The starting design is an 88-residue minibinder modelled against a JmjC domain-containing protein from Cyanobacteriota. Its first strand pairs with a strand of the target, and its first helix lies across a largely hydrophobic sheet surface.

Target sequence: MGPGGHTTCLHYDPVDSLLIQLQGSKKVVLFSPQELNNLYPFPVSVHLKHGLKLRASYSQVYPDRPDFSEFPKLKQALQQRYDLTLQAGEVLYIPAGWWHEVTTLGDEVVCSINRFWHPHPLTSAAWSWNKWRVHLGSALALPKILWEGMSNPKTWQSLMRRI

Starting binder sequence: DDDAASAVVVISPDPDAPREFASPADDDDEDRLDRLVDGLRDVGEELGIDAMSVERLSDNSAELSFKDSGVSYVFYNNDGKLSVEVRQ

Structure prediction before any mutation:
């Protein structure tokens, strides 16, 4: 996390995504869904305390600043990492379950658009463990979300936009 | 190599730049091509980009074209596996 760029937390999504790079460049670090246990995702129970502000689909590790004393299996994941640079005019397709960390590059304005859609075979995609962790996390987040919505109507409006 | 975990695809108008990856077969998804085509078409229409067009070639193939560069990408659905051919 240098002062010259913004980096998203390493995470996966339960949906397919397109990242459309309009202006500037982004660095993308990716890992296969097979690396789930080597990337130390937050436990699903974080949703009880944090709702959707911290998610079980987020990784606790920073691939470019690894802590092998705390996260020893990260060594195995780093042997299988993918690095790419997405230039303006390019589109990146990221299938559901793929881990990614995105860093904006350079000093100029960076502009990207994301599009998401659900994988469609109803049976096979629904049974992977990485997707079940997302569903369980959402269920565990619900009491916290409802409490915050009942206590603050502006929070409710913000929540509806995130869905 | 059909067991490769890489299904990530970079679509570039620069013919010298793109990475091409096949989707893994472990996620049987016969509708992935349809959703990719719809997503790419929606992006082109929303952004008003006449330079990027998507055309269905068959039930199992589609073509993304960049008019300015002449580069095109042909996507195939081979029994639930997505594969990509770059032309021009």
């Amino acid at each position: 996390m240098g002062p010259g760029g913004h980096t998203t937390c390493l995470h996966y999504d339960p949906v397919d995504s397109l990242l459309i790079q309009l202006q500037g460049s982004k660095k993308v670090v990716l890992f296969s869904p097979q690396e789930l246990n080597n990337l130390y995702p937050f436990p699903v129970s974080v949703h009880l305390k944090h709702g959707l502000k911290l998610r079980a689909s987020y990784s606790q590790v920073y691939p470019d600043r690894p802590d092998f004393s705390e996260f020893p299996k990260l060594k195995q994941a780093l042997q299988q990492r993918y690095d790419l640079t997405l230039q303006a005019g390019e589109v990146l397709y990221i299938p559901a379950g793929w881990w990614h960390e995105v860093t904006t590059l350079g000093d100029e304005v960076v502009c990207s658009i994301n599009r998401f859609w659900h994988p469609h075979p109803l049976t096979s995609a629904a049974w992977s463990w990485n997707k079940w962790r997302v569903h369980l996390g959402s269920a565990l987040a619900l009491p916290k979300i409802l409490w915050e919505g009942m206590s603050n109507p502006k929070t409710w409006q913000s929540l509806m936009r995130r869905i | 190599d059909d067991d490769a975990a890489s299904a990530v695809v970079v679509i570039s108008p620069d013919p010298d730049a793109p990475r091409e990856f096949a989707s893994p077969a472990d996620d049987d998804d016969e509708d992935r091509l349809d959703r990719l085509v719809d997503g790419l078409r929606d992006v082109g229409e929303e952004l008003g980009i006449d330079a990027m067009s998507v055309e269905r070639l068959s039930d199992n193939s589609a073509e993304l074209s960049f008019k300015d560069s002449g580069v095109s990408y042909v996507f195939y659905n081979n029994d639930g596996k997505l594969s990509v051919e770059v032309r021009q």

Binder V9 and I11 make backbone hydrogen bonds with target Y93 and V91. Along the helix, binder L36, L40, V43 and L47 rest against target Y93, L18, I20 and I113, respectively, while binder R35 and E46 form salt bridges with target D16 and R115. Every structure and effect on binding here is computed by a structure prediction model, not measured. All substitutions are in the binder.

Round 1. What happens with L36Y and E46Y, which replace a leucine lying against target Y93 and a glutamate paired with target R115?

Result: Predicted affinity falls sharply, and the starting design is kept. The variant cannot be placed reliably on the target. Tyrosine may be too bulky for the helix face, though the two substitutions cannot be judged separately.

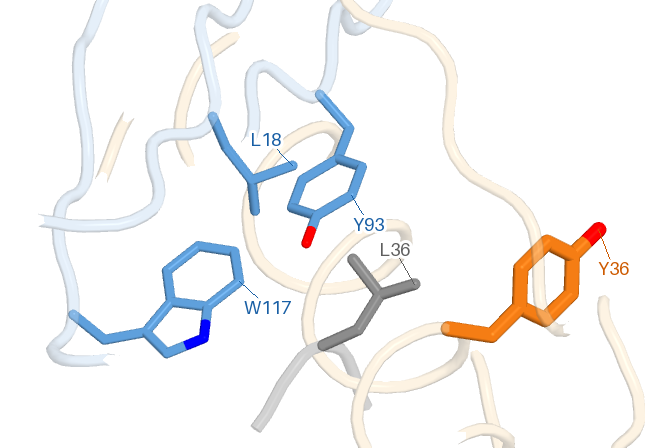
L36Y overlaid on the earlier pose, with the old side chain in gray, the new one in orange, and target L18, Y93 and W117 in blue. In every panel, a dashed line is a polar contact in that particular model; a bond that most other predictions lack is treated as absent in the text.

Round 2. Binder P13 sits in the loop after the first strand, touching target G89. What does P13D do?

Result: The variant scores far below the starting design and has no dependable binding pose. Proline restricts the backbone, so a more flexible, charged aspartate may unsettle the end of the pairing strand.

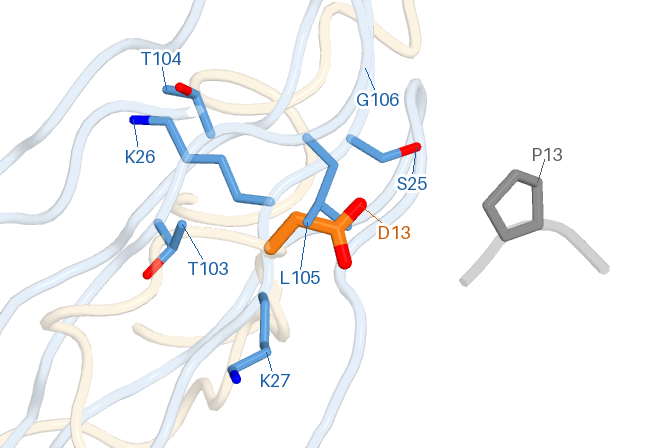
P13D overlaid on the earlier pose, with target residues including K26, K27 and L105.

Round 3. Binder A5, in the loop before that strand, has no steady contact with the target. How does A5R fare?

Result: It is a poorer predicted binder and is dropped. The arginine only grazes target Y82, which does not explain the loss.

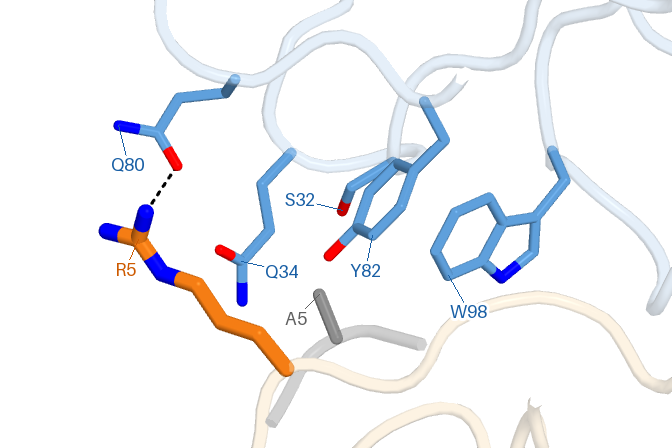
A5R with target S32, Q34, Q80, Y82 and W98.

Round 4. What follows from E46A, which puts alanine in place of the helix glutamate that pairs with target R115?

Result: Predicted affinity is essentially unchanged, and the starting design stays. The alanine just brushes target I113. Binder S6 gains contact with target P95, and binder D29 hydrogen-bonds to the backbone of target H120, while binder V10, R32 and R35 lose their links to target L84, Y93 and D16. The salt bridge at position 46 seems dispensable, perhaps because other contacts compensate.

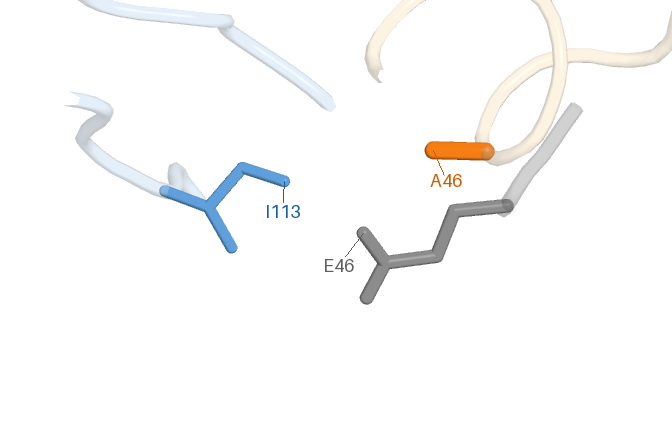
E46A near target I113, with the old binder overlaid on the new pose.

Round 5. In the middle of the helix, binder L40 meets target L18. What is the effect of L40K?

Result: The substitution is computed to be strongly unfavorable, and no convincing complex emerges. A likely reason is that lysine would give up water around its charge to enter a hydrophobic contact.

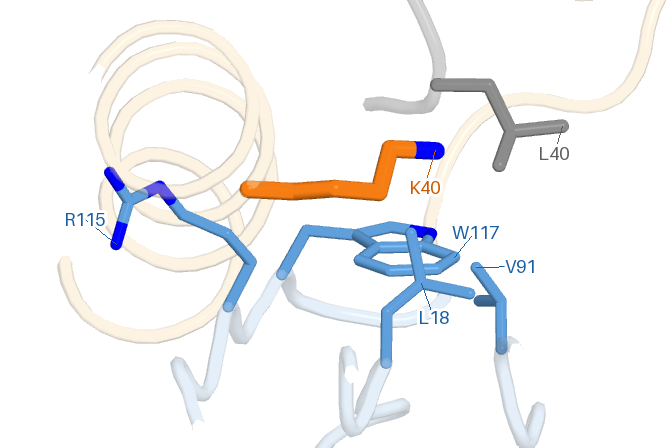
L40K overlaid on the earlier pose, with target L18, V91, R115 and W117.

Round 6. Binder V8, on the first strand, nestles against target L30 and W98, and binder L82, on the sixth, touches target Y93. How do V8T and L82K do together?

Result: The pair brings a large predicted loss, leaving the binder's position uncertain. Threonine keeps valine's shape but adds a hydroxyl, and lysine adds a charge. Either could spoil a nonpolar contact.

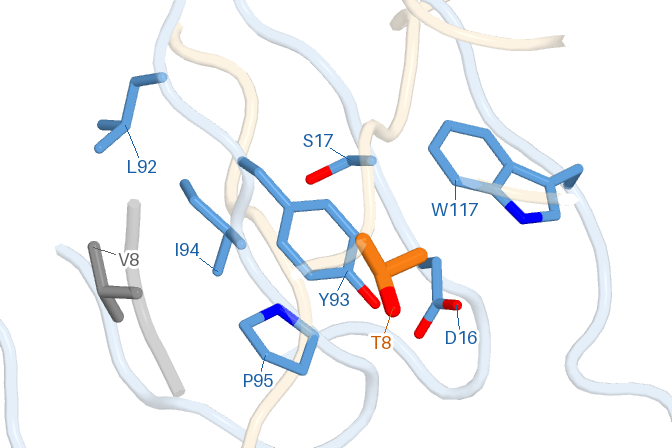
V8T overlaid on the earlier pose, with target residues including L92, Y93 and P95.

Round 7. Binder D29, in the loop leading into the helix, lightly touches target P121. What comes of D29Q?

Result: Predicted affinity drops steeply, with no trustworthy pose to inspect. So faint a contact does not account for this. Aspartate often stabilizes the start of a helix, and glutamine may serve less well there.

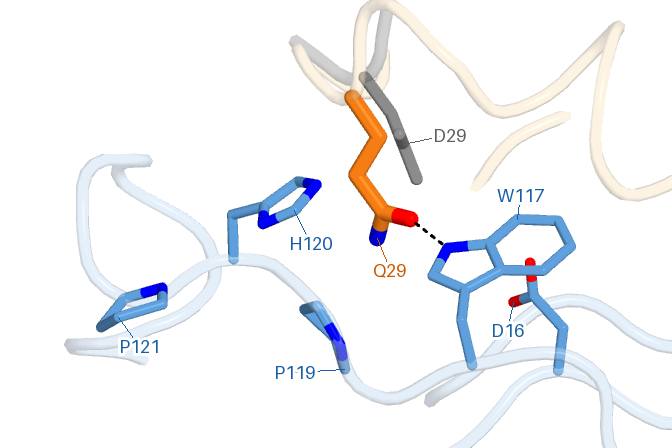
D29Q with target D16, W117, P119, H120 and P121.

Round 8. Binder V9 on the strand and L36 on the helix both lean on target Y93. Where do V9S and L36A take the design?

Result: It becomes a much poorer predicted binder, with no well-defined docking position. Serine can still make backbone hydrogen bonds, but it favors strands less than valine does. Both new side chains are also smaller, which may leave the target tyrosine poorly covered.

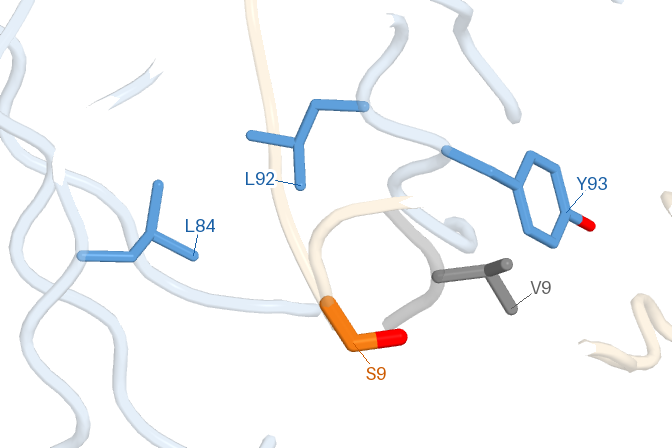
V9S with target L84, L92 and Y93.

Round 9. Binder loop residue R19 has no lasting target contact, and binder D31, early in the helix, skims target H120. What about R19K with D31N?

Result: This variant scores below the starting design. Neither new residue holds a contact with the target, so the interface offers little explanation.

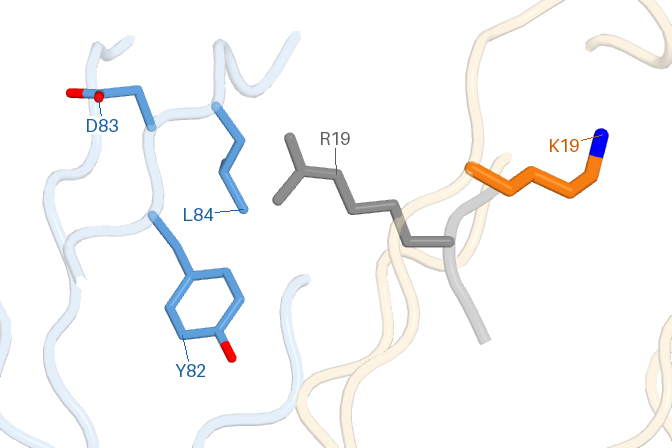
R19K with target Y82, D83 and L84.

Round 10. Binder R32 lies on the helix, against target Y93. How does the prediction respond to R32K?

Result: There is a large predicted loss, and the binding arrangement becomes unclear. Lysine keeps the positive charge, which suggests that arginine's flat guanidinium group matters, whether for lying against an aromatic ring or for hydrogen bonding.

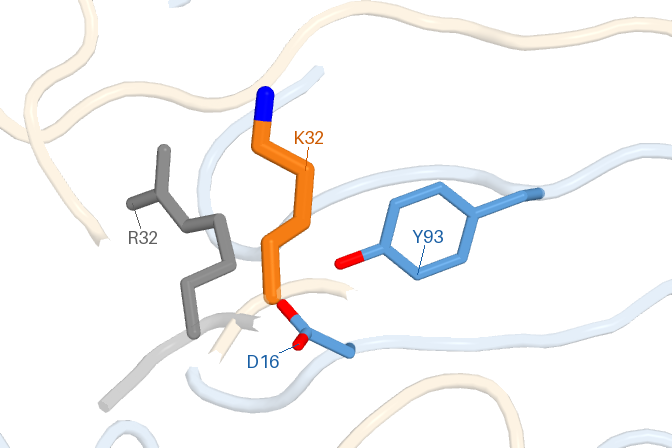
R32K with target D16 and Y93.

Round 11. Binder F66, on the fourth strand, makes no regular contact with the target. What does F66L bring?

Result: It is computed to be highly unfavorable, and the model finds no reliable placement. Target contacts do not explain this. The phenylalanine may support the binder's own fold in a way the smaller leucine cannot.

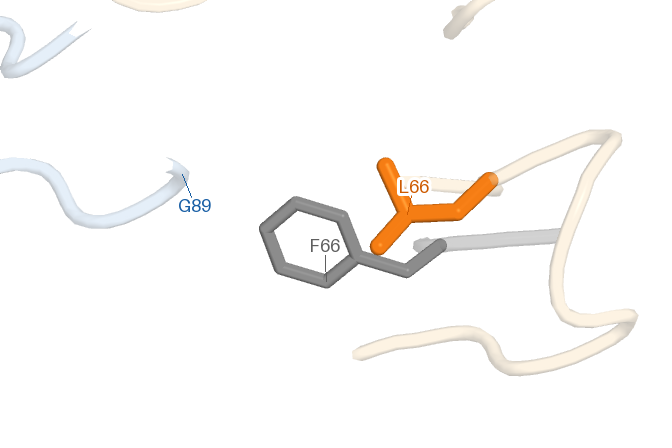
F66L overlaid on the earlier pose, with target G89.

Round 12. What happens when D29N, at the loop position that grazes target P121, joins V43L, at the helix position resting on target I20?

Result: The pair scores far below the starting design, which remains the best design so far. The pose is too uncertain to show new contacts. Leucine may crowd the interface, but D29Q alone was costly, so losing the aspartate could be enough.

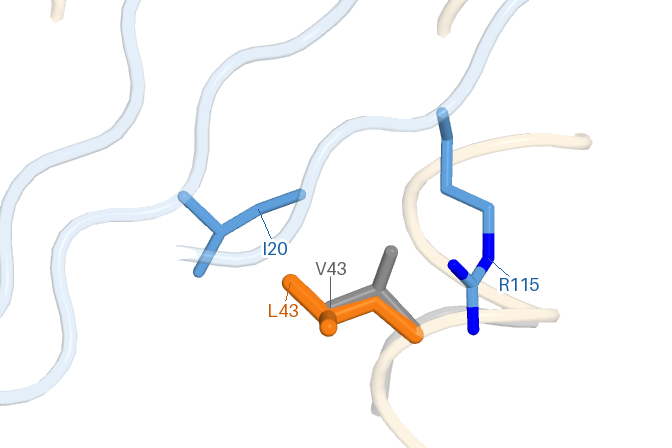
V43L overlaid on the earlier pose, with target I20 and R115.

Round 13. Binder G39 sits within the helix, in marginal contact with target L18. How does G39A fare?

Result: Predicted affinity rises, and this becomes the best design so far. The new methyl group rests against target W117. Binder D27 and D29 pick up contacts with target A125 and T123, although binder R35 loses its salt bridge to target D16. Alanine probably helps by filling a small gap and by favoring a helix more than glycine does.

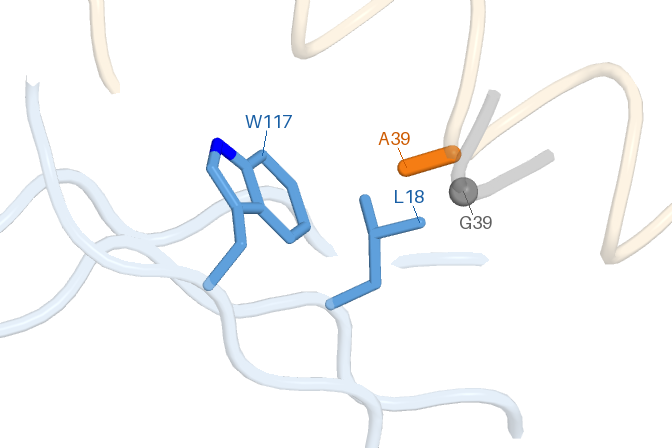
G39A with target L18 and W117.

Round 14. With G39A in place, binder D29 touches target T123 and lies near the like charge of target D16, while binder V43 still meets target I20. What do D29E and V43E do?

Result: Predicted affinity falls relative to the G39A design, and neither substitution is kept. Binder E43 retains contact with target I20 and forms a salt bridge with target R115, and binder E29 meets target H120. Binder I11 and R32 gain contacts too, but binder D27, D28 and D31 lose theirs with target A125, S124 and H120. The loop's rearrangement, or the cost of a charge beside isoleucine, may outweigh the new ion pair.

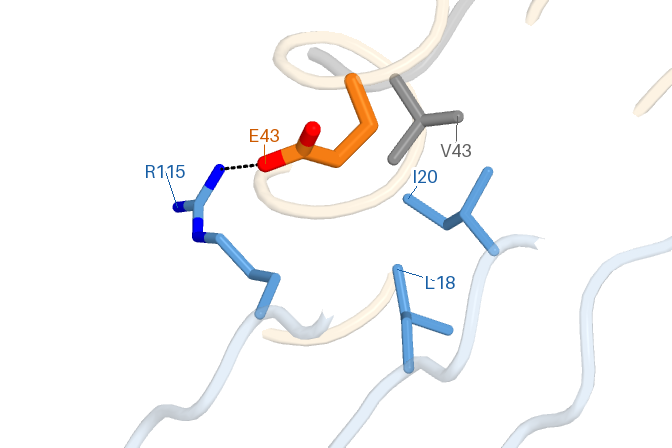
V43E with target L18, I20 and R115.

Round 15. Binder V10, on the pairing strand, touches target L84, and the backbone of binder loop residue D28 hydrogen-bonds to target S124. What follows from V10K and D28A?

Result: The variant scores far above the G39A design, and both substitutions are kept. Binder K10 lies along target L86 and E90, forms a salt bridge with that glutamate, and hydrogen-bonds to the backbone of target T85. Binder A28 has no steady target contact. Elsewhere, binder V8, P13 and S23 gain links to target L92, G89 and Y82, while binder D27, D29 and R32 lose links to target A125, T123 and D16. Lysine plausibly suits this site by offering both a hydrocarbon stem and a charged tip, but its contribution cannot be separated from that of D28A.

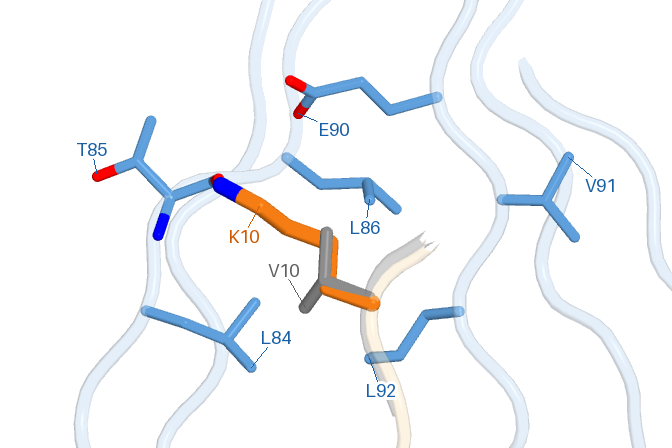
V10K with target L84, T85, L86, E90, V91 and L92.

The best design overall carries V10K, D28A and G39A, and is a far better predicted binder than the starting design, with a confidently modelled interface.

Final binder sequence: DDDAASAVVKISPDPDAPREFASPADDADEDRLDRLVDALRDVGEELGIDAMSVERLSDNSAELSFKDSGVSYVFYNNDGKLSVEVRQ

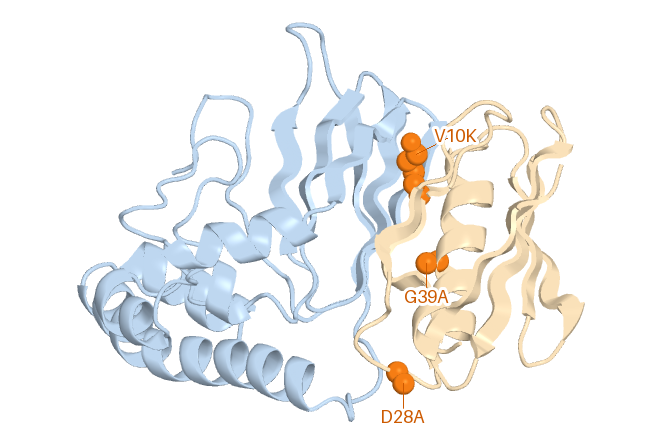
The final complex, with the target in pale blue, the binder in pale orange, and the side chains changed by V10K, D28A and G39A as orange spheres.

What, then, does this target want from a binder? The predictions favor a strand that pairs with target V91 and Y93 through binder positions 11 and 9, with a nonpolar residue at 8 against target L30, L92 and W98. They favor lysine at binder position 10, facing target E90, at least alongside alanine at 28. On the helix, they favor arginine at 32 and leucine at 36 by target Y93, alanine at 39 against target W117, and hydrophobic side chains at 40, 43 and 47 over target L18, I20 and I113, though position 47 is never varied. Binder L82 adds further cover for target Y93.

The predictions argue against adding polarity to these hydrophobic contacts and, from paired substitutions only, against resizing binder L36. They also favor keeping binder P13, D29 and F66, which may shape the binder itself. A salt bridge alone is a poor guide: the one at binder position 46 can go with little predicted change, and a new one at 43 accompanies a predicted loss.